Biochemist: The target is small ribosomal subunit protein uS17, with this sequence: MRAVVVGNEVIEPPQKEDCGDKKCPFHGDVTVRGQLMVGRVVSDRMQRTVVVAREAARYVPKYKRYMRVTYKIHAHNPPCVNAHAGDVVLLGETRKLAKTVNFVVLKVIKKAKEGEQ

The starting nanobody, numbered sequentially along its chain, is: QVQLVESGGGSVQAGGSLRLSCAASGTTSSIKYMGWFRQAPGKEREGVAALYTGDGITYYADSVKGRFTVSLDNAKNTVYLQMNSLKPEDTALYYCAATSYYISEYLDPELWKYWGQGTQVTVSA

In silico complex, binder last:
Amino acid sequence: MRAVVVGNEVIEPPQKEDCGDKKCPFHGDVTVRGQLMVGRVVSDRMQRTVVVAREAARYVPKYKRYMRVTYKIHAHNPPCVNAHAGDVVLLGETRKLAKTVNFVVLKVIKKAKEGEQ
Amino acid sequence: QVQLVESGGGSVQAGGSLRLSCAASGTTSSIKYMGWFRQAPGKEREGVAALYTGDGITYYADSVKGRFTVSLDNAKNTVYLQMNSLKPEDTALYYCAATSYYISEYLDPELWKYWGQGTQVTVSA
Repeated sequence: MRAVVVGNEVIEPPQKEDCGDKKCPFHGDVTVRGQLMVGRVVSDRMQRTVVVAREAARYVPKYKRYMRVTYKIHAHNPPCVNAHAGDVVLLGETRKLAKTVNFVVLKVIKKAKEGEQ
Repeated sequence: QVQLVESGGGSVQAGGSLRLSCAASGTTSSIKYMGWFRQAPGKEREGVAALYTGDGITYYADSVKGRFTVSLDNAKNTVYLQMNSLKPEDTALYYCAATSYYISEYLDPELWKYWGQGTQVTVSA
């Protein structure tokens, strides 16, 4: 197992035990490069894949102000991280791991509160 | 590793102004956002203002909009908070903060990695 290093940022593996996932950045053979992004998991219905929503500010010239926009990212969810709907997570950019998946969940920053989703 | 040092705190009467400074040192090239948080006695730390280091876009808490301005001097790696029309409710320990993550909830302290020691701002009635 290994830590994920992006620039000067180091993300430690969530467990020492090999999770058995070849697409895991800590225990497998996937390199995390590029951006470290934060978002909220909105779907965890697929095996080892989550849908993560991010809100960003986008300048709208017509209204001369920034407006919040929401977009969704499909990210690989290693079993050692095991993020769930409602969690706030850190994502790292990777190579194409599947047709629509080029991010991986690196850690859960805030767990969903019981009864919230 | 990033170190943050705040200065400029002090005492002022209501309606007055103060300018806080925060010098960043160390591996500052990875910083994506810099900002200011505050904590009054008996209250939780709350976000005040944040700035994206790339294009300088700023974000403010509703309670300070129109009164406070955050800015960045890239040459000095220093972020400033200009606080005008100060109110007694602005009395708090003010912290400079930074994060290397691309974040969406800019004023959530849990998303910020690096913190200064804080500088006291006291506003008397």

Structural biologist: The structures and changes in binding discussed here all come from computation rather than measurement.

Biochemist: What happens with S100G and Y102F, both in the binder's CDR3?

Structural biologist: Predicted binding is reduced. The edits make the backbone more flexible and remove two hydroxyls, but neither the starting design nor this candidate has a reliable placement on the target, so contacts cannot explain the result.

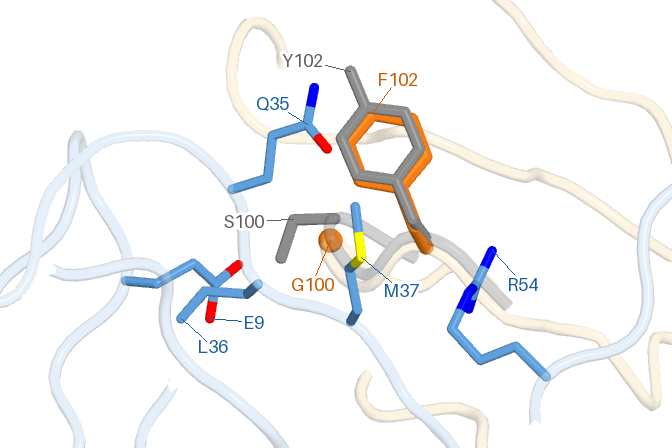
Binder edits S100G and Y102F near target E9, Q35, L36, M37 and R54, with old side chains gray, new ones orange and target residues blue. Dashes in these pictures mark polar contacts in a single prediction; the text counts only contacts that most of the models share.

Biochemist: How about S30V in CDR1 with D108T in CDR3?

Structural biologist: That pair is predicted to impair binding. It adds a hydrophobic group and removes a negative charge, but with the binding mode still uncertain, I cannot tie either to the target.

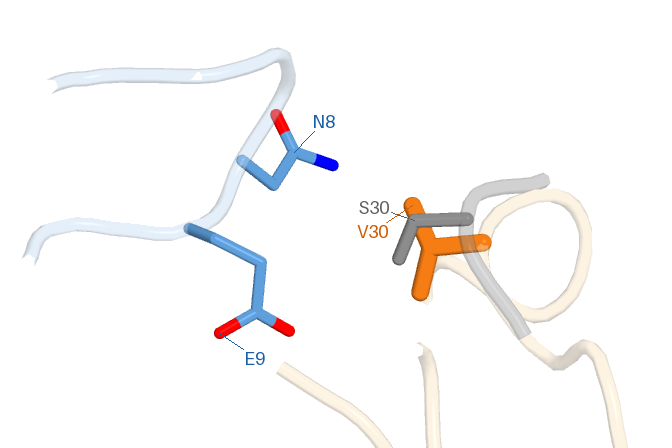
Binder edit S30V with target N8 and E9.

Biochemist: And Y101D together with Y102F?

Structural biologist: Predicted binding is reduced here too. CDR3 trades one aromatic ring for an acid and loses the hydroxyl from the next. No trustworthy complex emerges to show which matters.

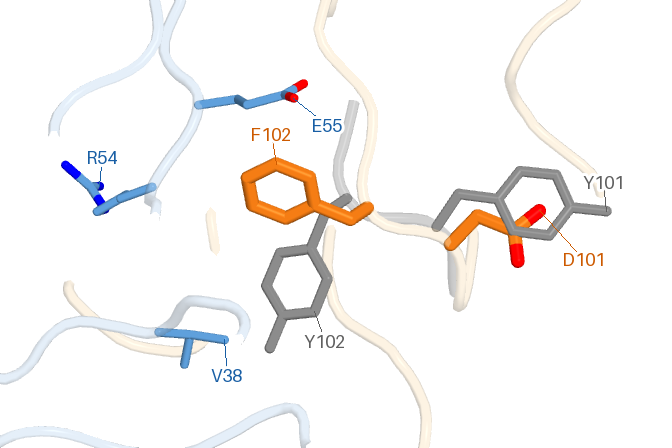
Binder edits Y101D and Y102F with target V38, R54 and E55, the old binder overlaid on the new pose.

Biochemist: What does I103K do by itself?

Structural biologist: It is predicted to impair binding. A branched hydrophobic residue in CDR3 becomes long and positively charged, though the model is too unsure of the docking to say why that hurts.

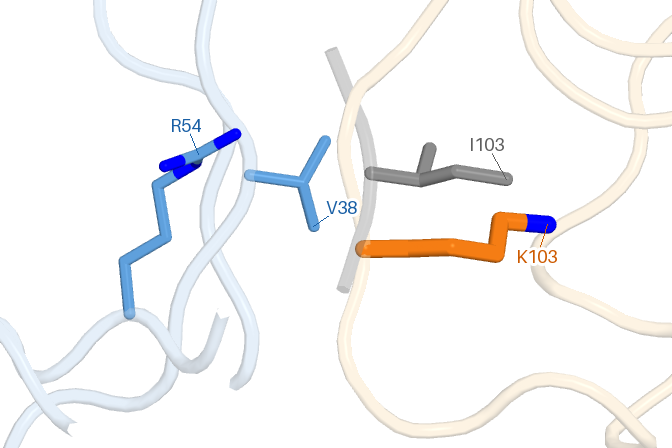
Binder edit I103K with target V38 and R54.

Biochemist: Suppose two CDR3 tyrosines are replaced, with Y101S and Y106R?

Structural biologist: Predicted binding is reduced, and the starting design remains the parent sequence. Both rings give way to polar side chains, again without a dependable interface to interpret.

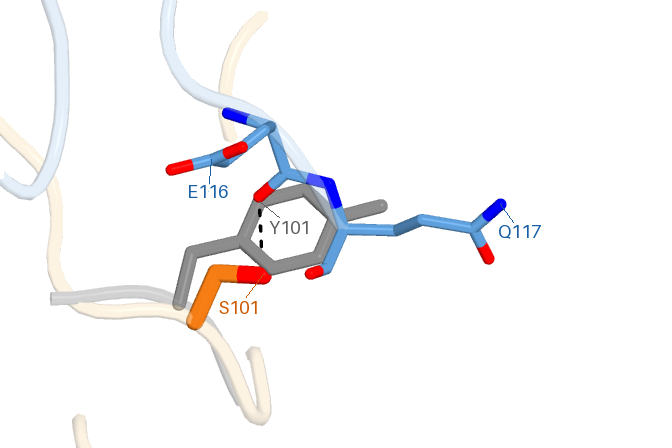
Binder edit Y101S with target E116 and Q117, the old binder overlaid on the new pose.

Biochemist: What about T99M, near the beginning of CDR3?

Structural biologist: Predicted binding is improved, and this candidate becomes the parent sequence. The nanobody now adopts a credible position, with its M99 resting against V38 on a target strand. Methionine is longer and more hydrophobic than threonine, so it plausibly reaches the valine and helps seat the loop.

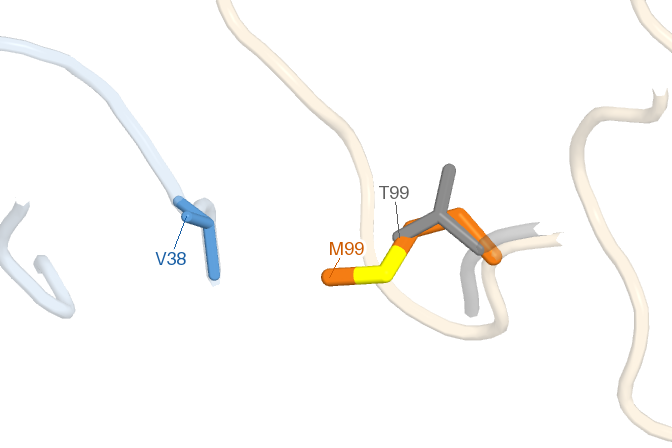
Binder edit T99M with target V38, the old binder overlaid on the new pose.

Biochemist: With M99 in place, how do Y102W and E105S fare?

Structural biologist: They are predicted to improve binding, and both join the parent sequence. The binder's Y102 lies against target Q35 and M37 and forms a main-chain hydrogen bond with target V38. Tryptophan keeps all that and adds a hydrogen bond to Q35. Meanwhile, the binder's E105 sits against target E55, acid beside acid, whereas serine hydrogen bonds to it. Either the larger ring or the relief of charge repulsion could account for the gain.

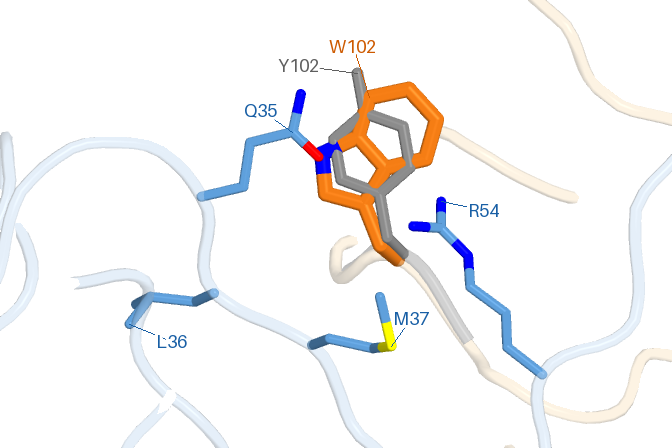
Binder edit Y102W with target Q35, L36, M37 and R54.

Biochemist: What comes of Y101G combined with Y106I?

Structural biologist: Predicted binding is reduced. The binder's Y101 hydrogen bonds to target E9 and nestles among E9, L36, V38 and L90, a mixed surface suited to a nonpolar ring with a polar tip. Glycine makes no lasting contact there. The binder's Y106 leans on target E55 and hydrogen bonds to that residue's backbone, while its own backbone also bonds to E55. Isoleucine retains only that last interaction. Both losses probably contribute, but this candidate cannot separate them.

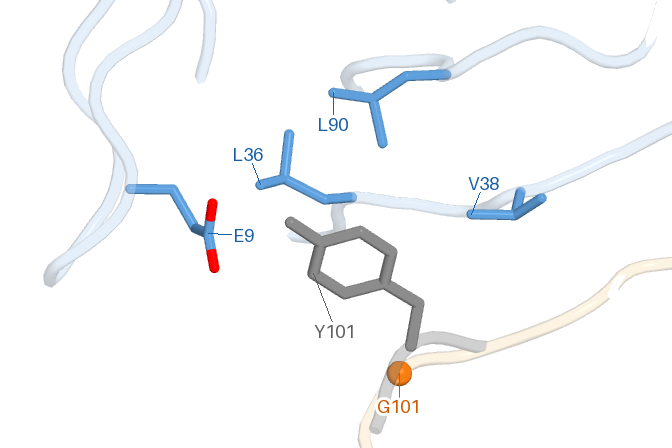
Binder edit Y101G with target E9, L36, V38 and L90.

Biochemist: And if the binder takes S105D?

Structural biologist: Predicted binding is sharply reduced. The serine's hydrogen bond to target E55 is replaced by a close approach of negative charges, making repulsion the likely cause. The earlier glutamate here still allowed a defined complex, perhaps because its longer side chain can turn the charge away.

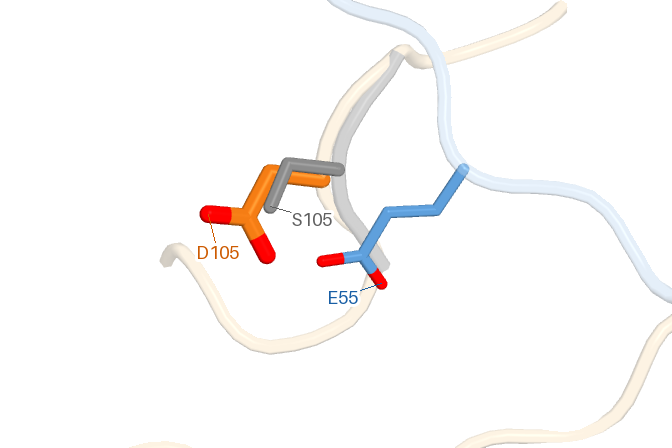
Binder edit S105D with target E55.

Biochemist: What is the effect of Y106M alone?

Structural biologist: It is predicted to impair binding. Methionine only grazes target E55, without the tyrosine's hydrogen bonds or close fit. Over in CDR2, the binder's I57 also loses contact with target Y66. As with isoleucine, hydrophobic bulk seems a poor substitute for a flat ring carrying a hydroxyl.

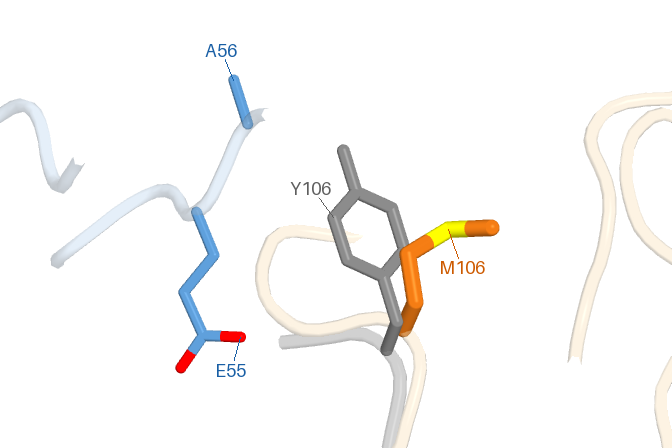
Binder edit Y106M with target E55 and A56.

Biochemist: How does S104G turn out?

Structural biologist: Predicted binding is greatly reduced. The binder's S104 makes main-chain hydrogen bonds with target V38 and E55, touches R54, and uses its hydroxyl to bond to the backbone of A53. Glycine preserves the main-chain bonds but loses the rest. I infer that this small side chain anchors the loop where two target strands meet, and glycine's flexibility may add to the cost.

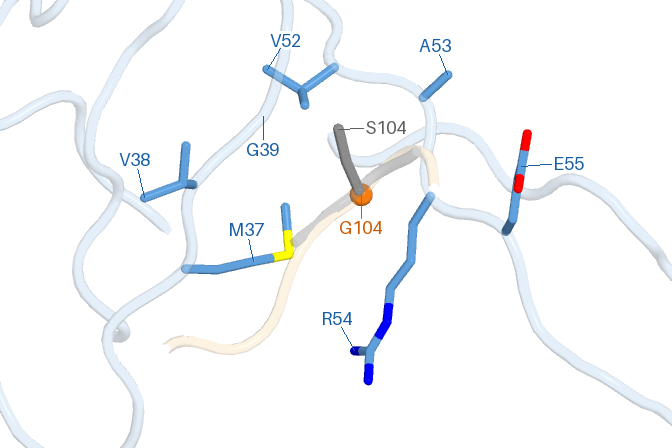
Binder edit S104G with target M37, V38, A53, R54 and E55.

Biochemist: What about S104E along with D108E?

Structural biologist: Together they are predicted to impair binding severely. The model can no longer place the nanobody with confidence, so both the S104 hydrogen bonds and the salt bridge from binder D108 to target R40 drop out of view. Glutamate may be too large and charged for the serine's niche, though lengthening the acid at 108 could also matter.

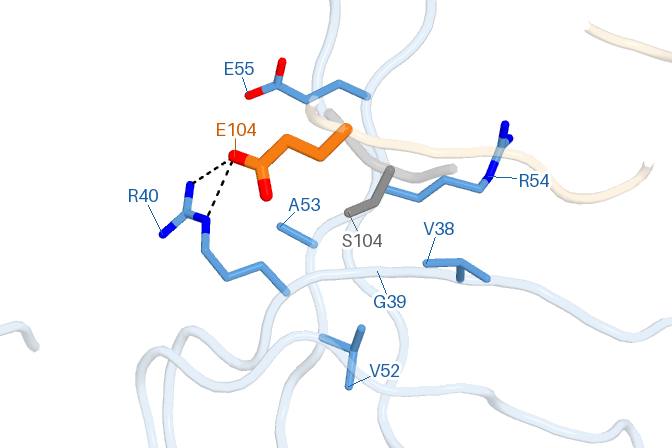
Binder edit S104E with target V38, R40, A53, R54 and E55.

Biochemist: And W102I paired with S104N?

Structural biologist: Predicted binding is much reduced, again with no reliable complex. Isoleucine lacks the broad ring that covers target Q35 and M37, and it cannot hydrogen bond through its side chain. Asparagine can, but may crowd the backbone around target A53. Either edit could be responsible, although the results at 104 all fit a need for something both small and polar.

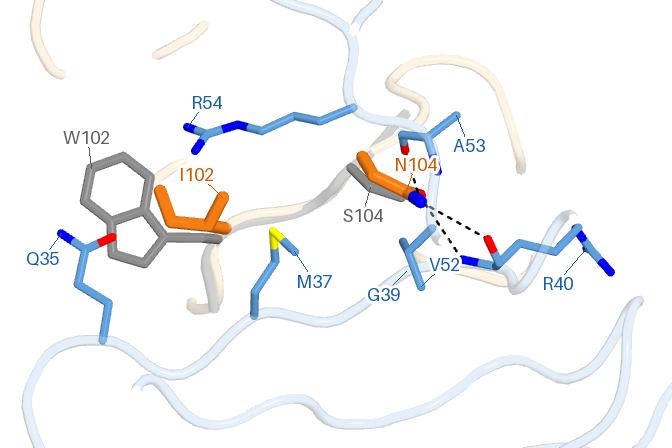
Binder edits W102I and S104N with target Q35, M37, A53 and R54.

Biochemist: How does the binder respond to S105Y?

Structural biologist: This edit is predicted to impair binding. The tyrosine spreads across target A53, R54, E55 and T70, but gives up the serine's hydrogen bond to E55. Touching more surface apparently does not make up for losing a well-placed polar partner.

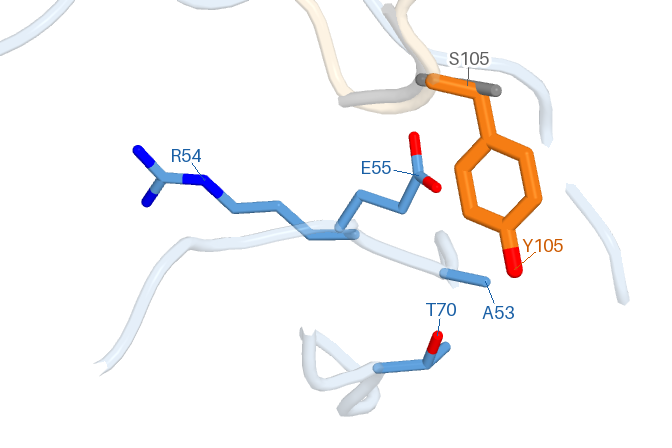
Binder edit S105Y with target A53, R54, E55 and T70.

Biochemist: Further along CDR3, what does L111F do?

Structural biologist: Predicted binding is strongly reduced. The binder's leucine fits against target V38, G39 and V88, and with phenylalanine the whole docking becomes uncertain. Both residues are hydrophobic, so shape is the likely issue: a larger, rigid ring may not fit that patch.

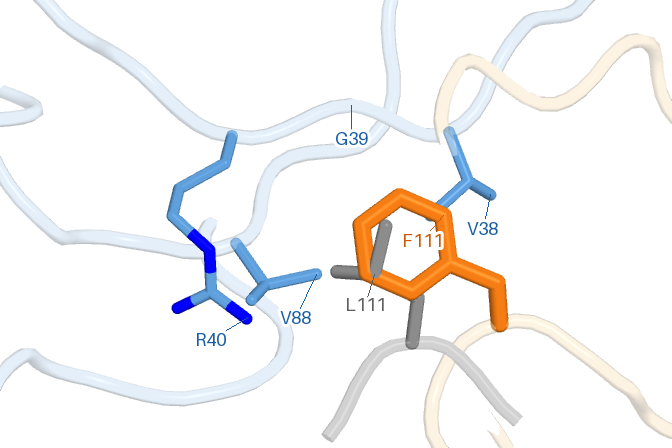
Binder edit L111F with target V38, G39, R40 and V88.

Biochemist: What happens with I57V in CDR2 and Y101P in CDR3?

Structural biologist: They are predicted to impair binding substantially. The binder's I57 meets target Y66, whereas the shorter valine merely brushes target A57. Proline at 101 keeps contact with target V38 but loses L36, L90 and the hydrogen bond to E9, and it constrains the backbone. I suspect the missing tyrosine matters more, but neither edit appears alone.

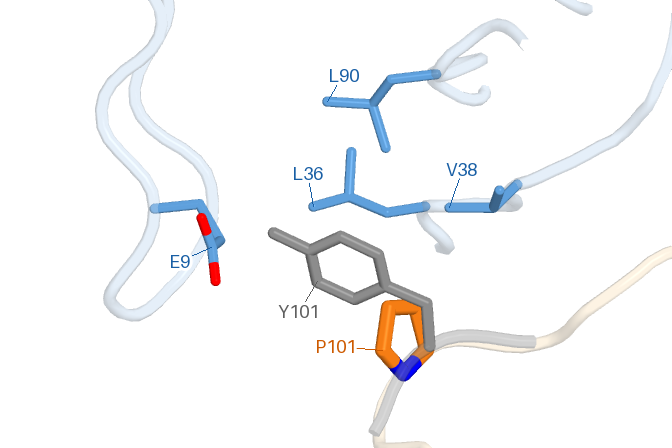
Binder edit Y101P with target E9, L36, V38 and L90.

Biochemist: And the CDR3 edits I103L and E110D?

Structural biologist: Predicted binding is improved, and both are kept. Binder residue 103 has only glancing contact with target M37 and V38, whether isoleucine or leucine. The binder's E110 forms salt bridges with target R40 and K113, plus a hydrogen bond from its backbone to target K110. The shorter aspartate instead tucks against R40 and forms salt bridges with R40 and K110.

Elsewhere, the binder's W102 gains contact with target L36, and its S104 hydroxyl bonds to the backbone of target V38, while the backbone of its Y106 loses the bond to target E55. The loop may be settling more snugly, but neither edit can take the credit alone.

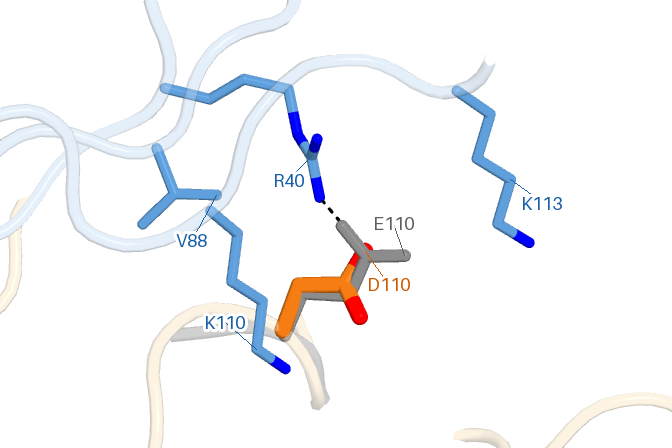
Binder edit E110D with target R40, V88, K110 and K113.

Biochemist: Which design is best overall?

Structural biologist: That last candidate, carrying T99M, Y102W, I103L, E105S and E110D. Its predicted binding is greatly improved over the start, and its interface is modelled with confidence. Its sequence is: QVQLVESGGGSVQAGGSLRLSCAASGTTSSIKYMGWFRQAPGKEREGVAALYTGDGITYYADSVKGRFTVSLDNAKNTVYLQMNSLKPEDTALYYCAAMSYWLSSYLDPDLWKYWGQGTQVTVSA

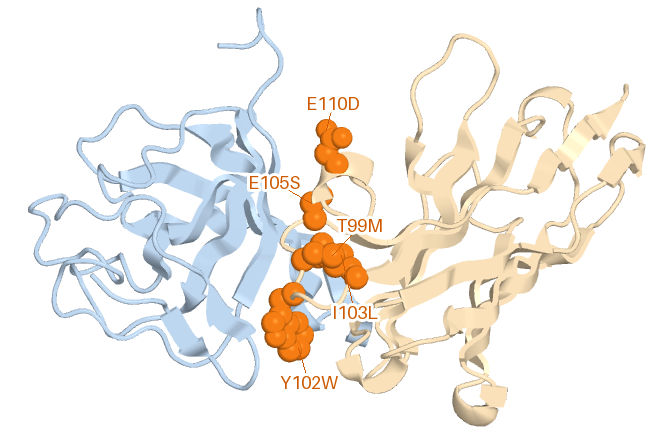
The final complex, with the target pale blue, the binder pale orange and side chains that differ from the start as orange spheres.

Biochemist: So what does this target want from a binder?

Structural biologist: The predictions favor a CDR3 that lies along the target's strands, making main-chain hydrogen bonds from W102 to target L36 and V38, and from S104 to target V38 and E55. Hydrophobic side chains surround target V38: methionine at binder position 99, leucine at 111, and tyrosine at 101, whose hydroxyl reaches target E9. A broad aromatic at binder position 102 covers target Q35, L36 and M37.

On the polar side, the predictions favor serine at binder position 104 to bond with the target's backbone, with serine at 105 and tyrosine at 106 engaging target E55. Aspartates at binder positions 108 and 110 pair with target R40, and the latter also with target K110.

They argue against an acid or a bulky ring at binder position 105, phenylalanine at 111, and giving up the tyrosine at 106. Removing the side chain at 104 is predicted to be very costly. Enlarging it, or replacing the tyrosine at 101, also looks unfavorable, though that evidence comes only from paired edits.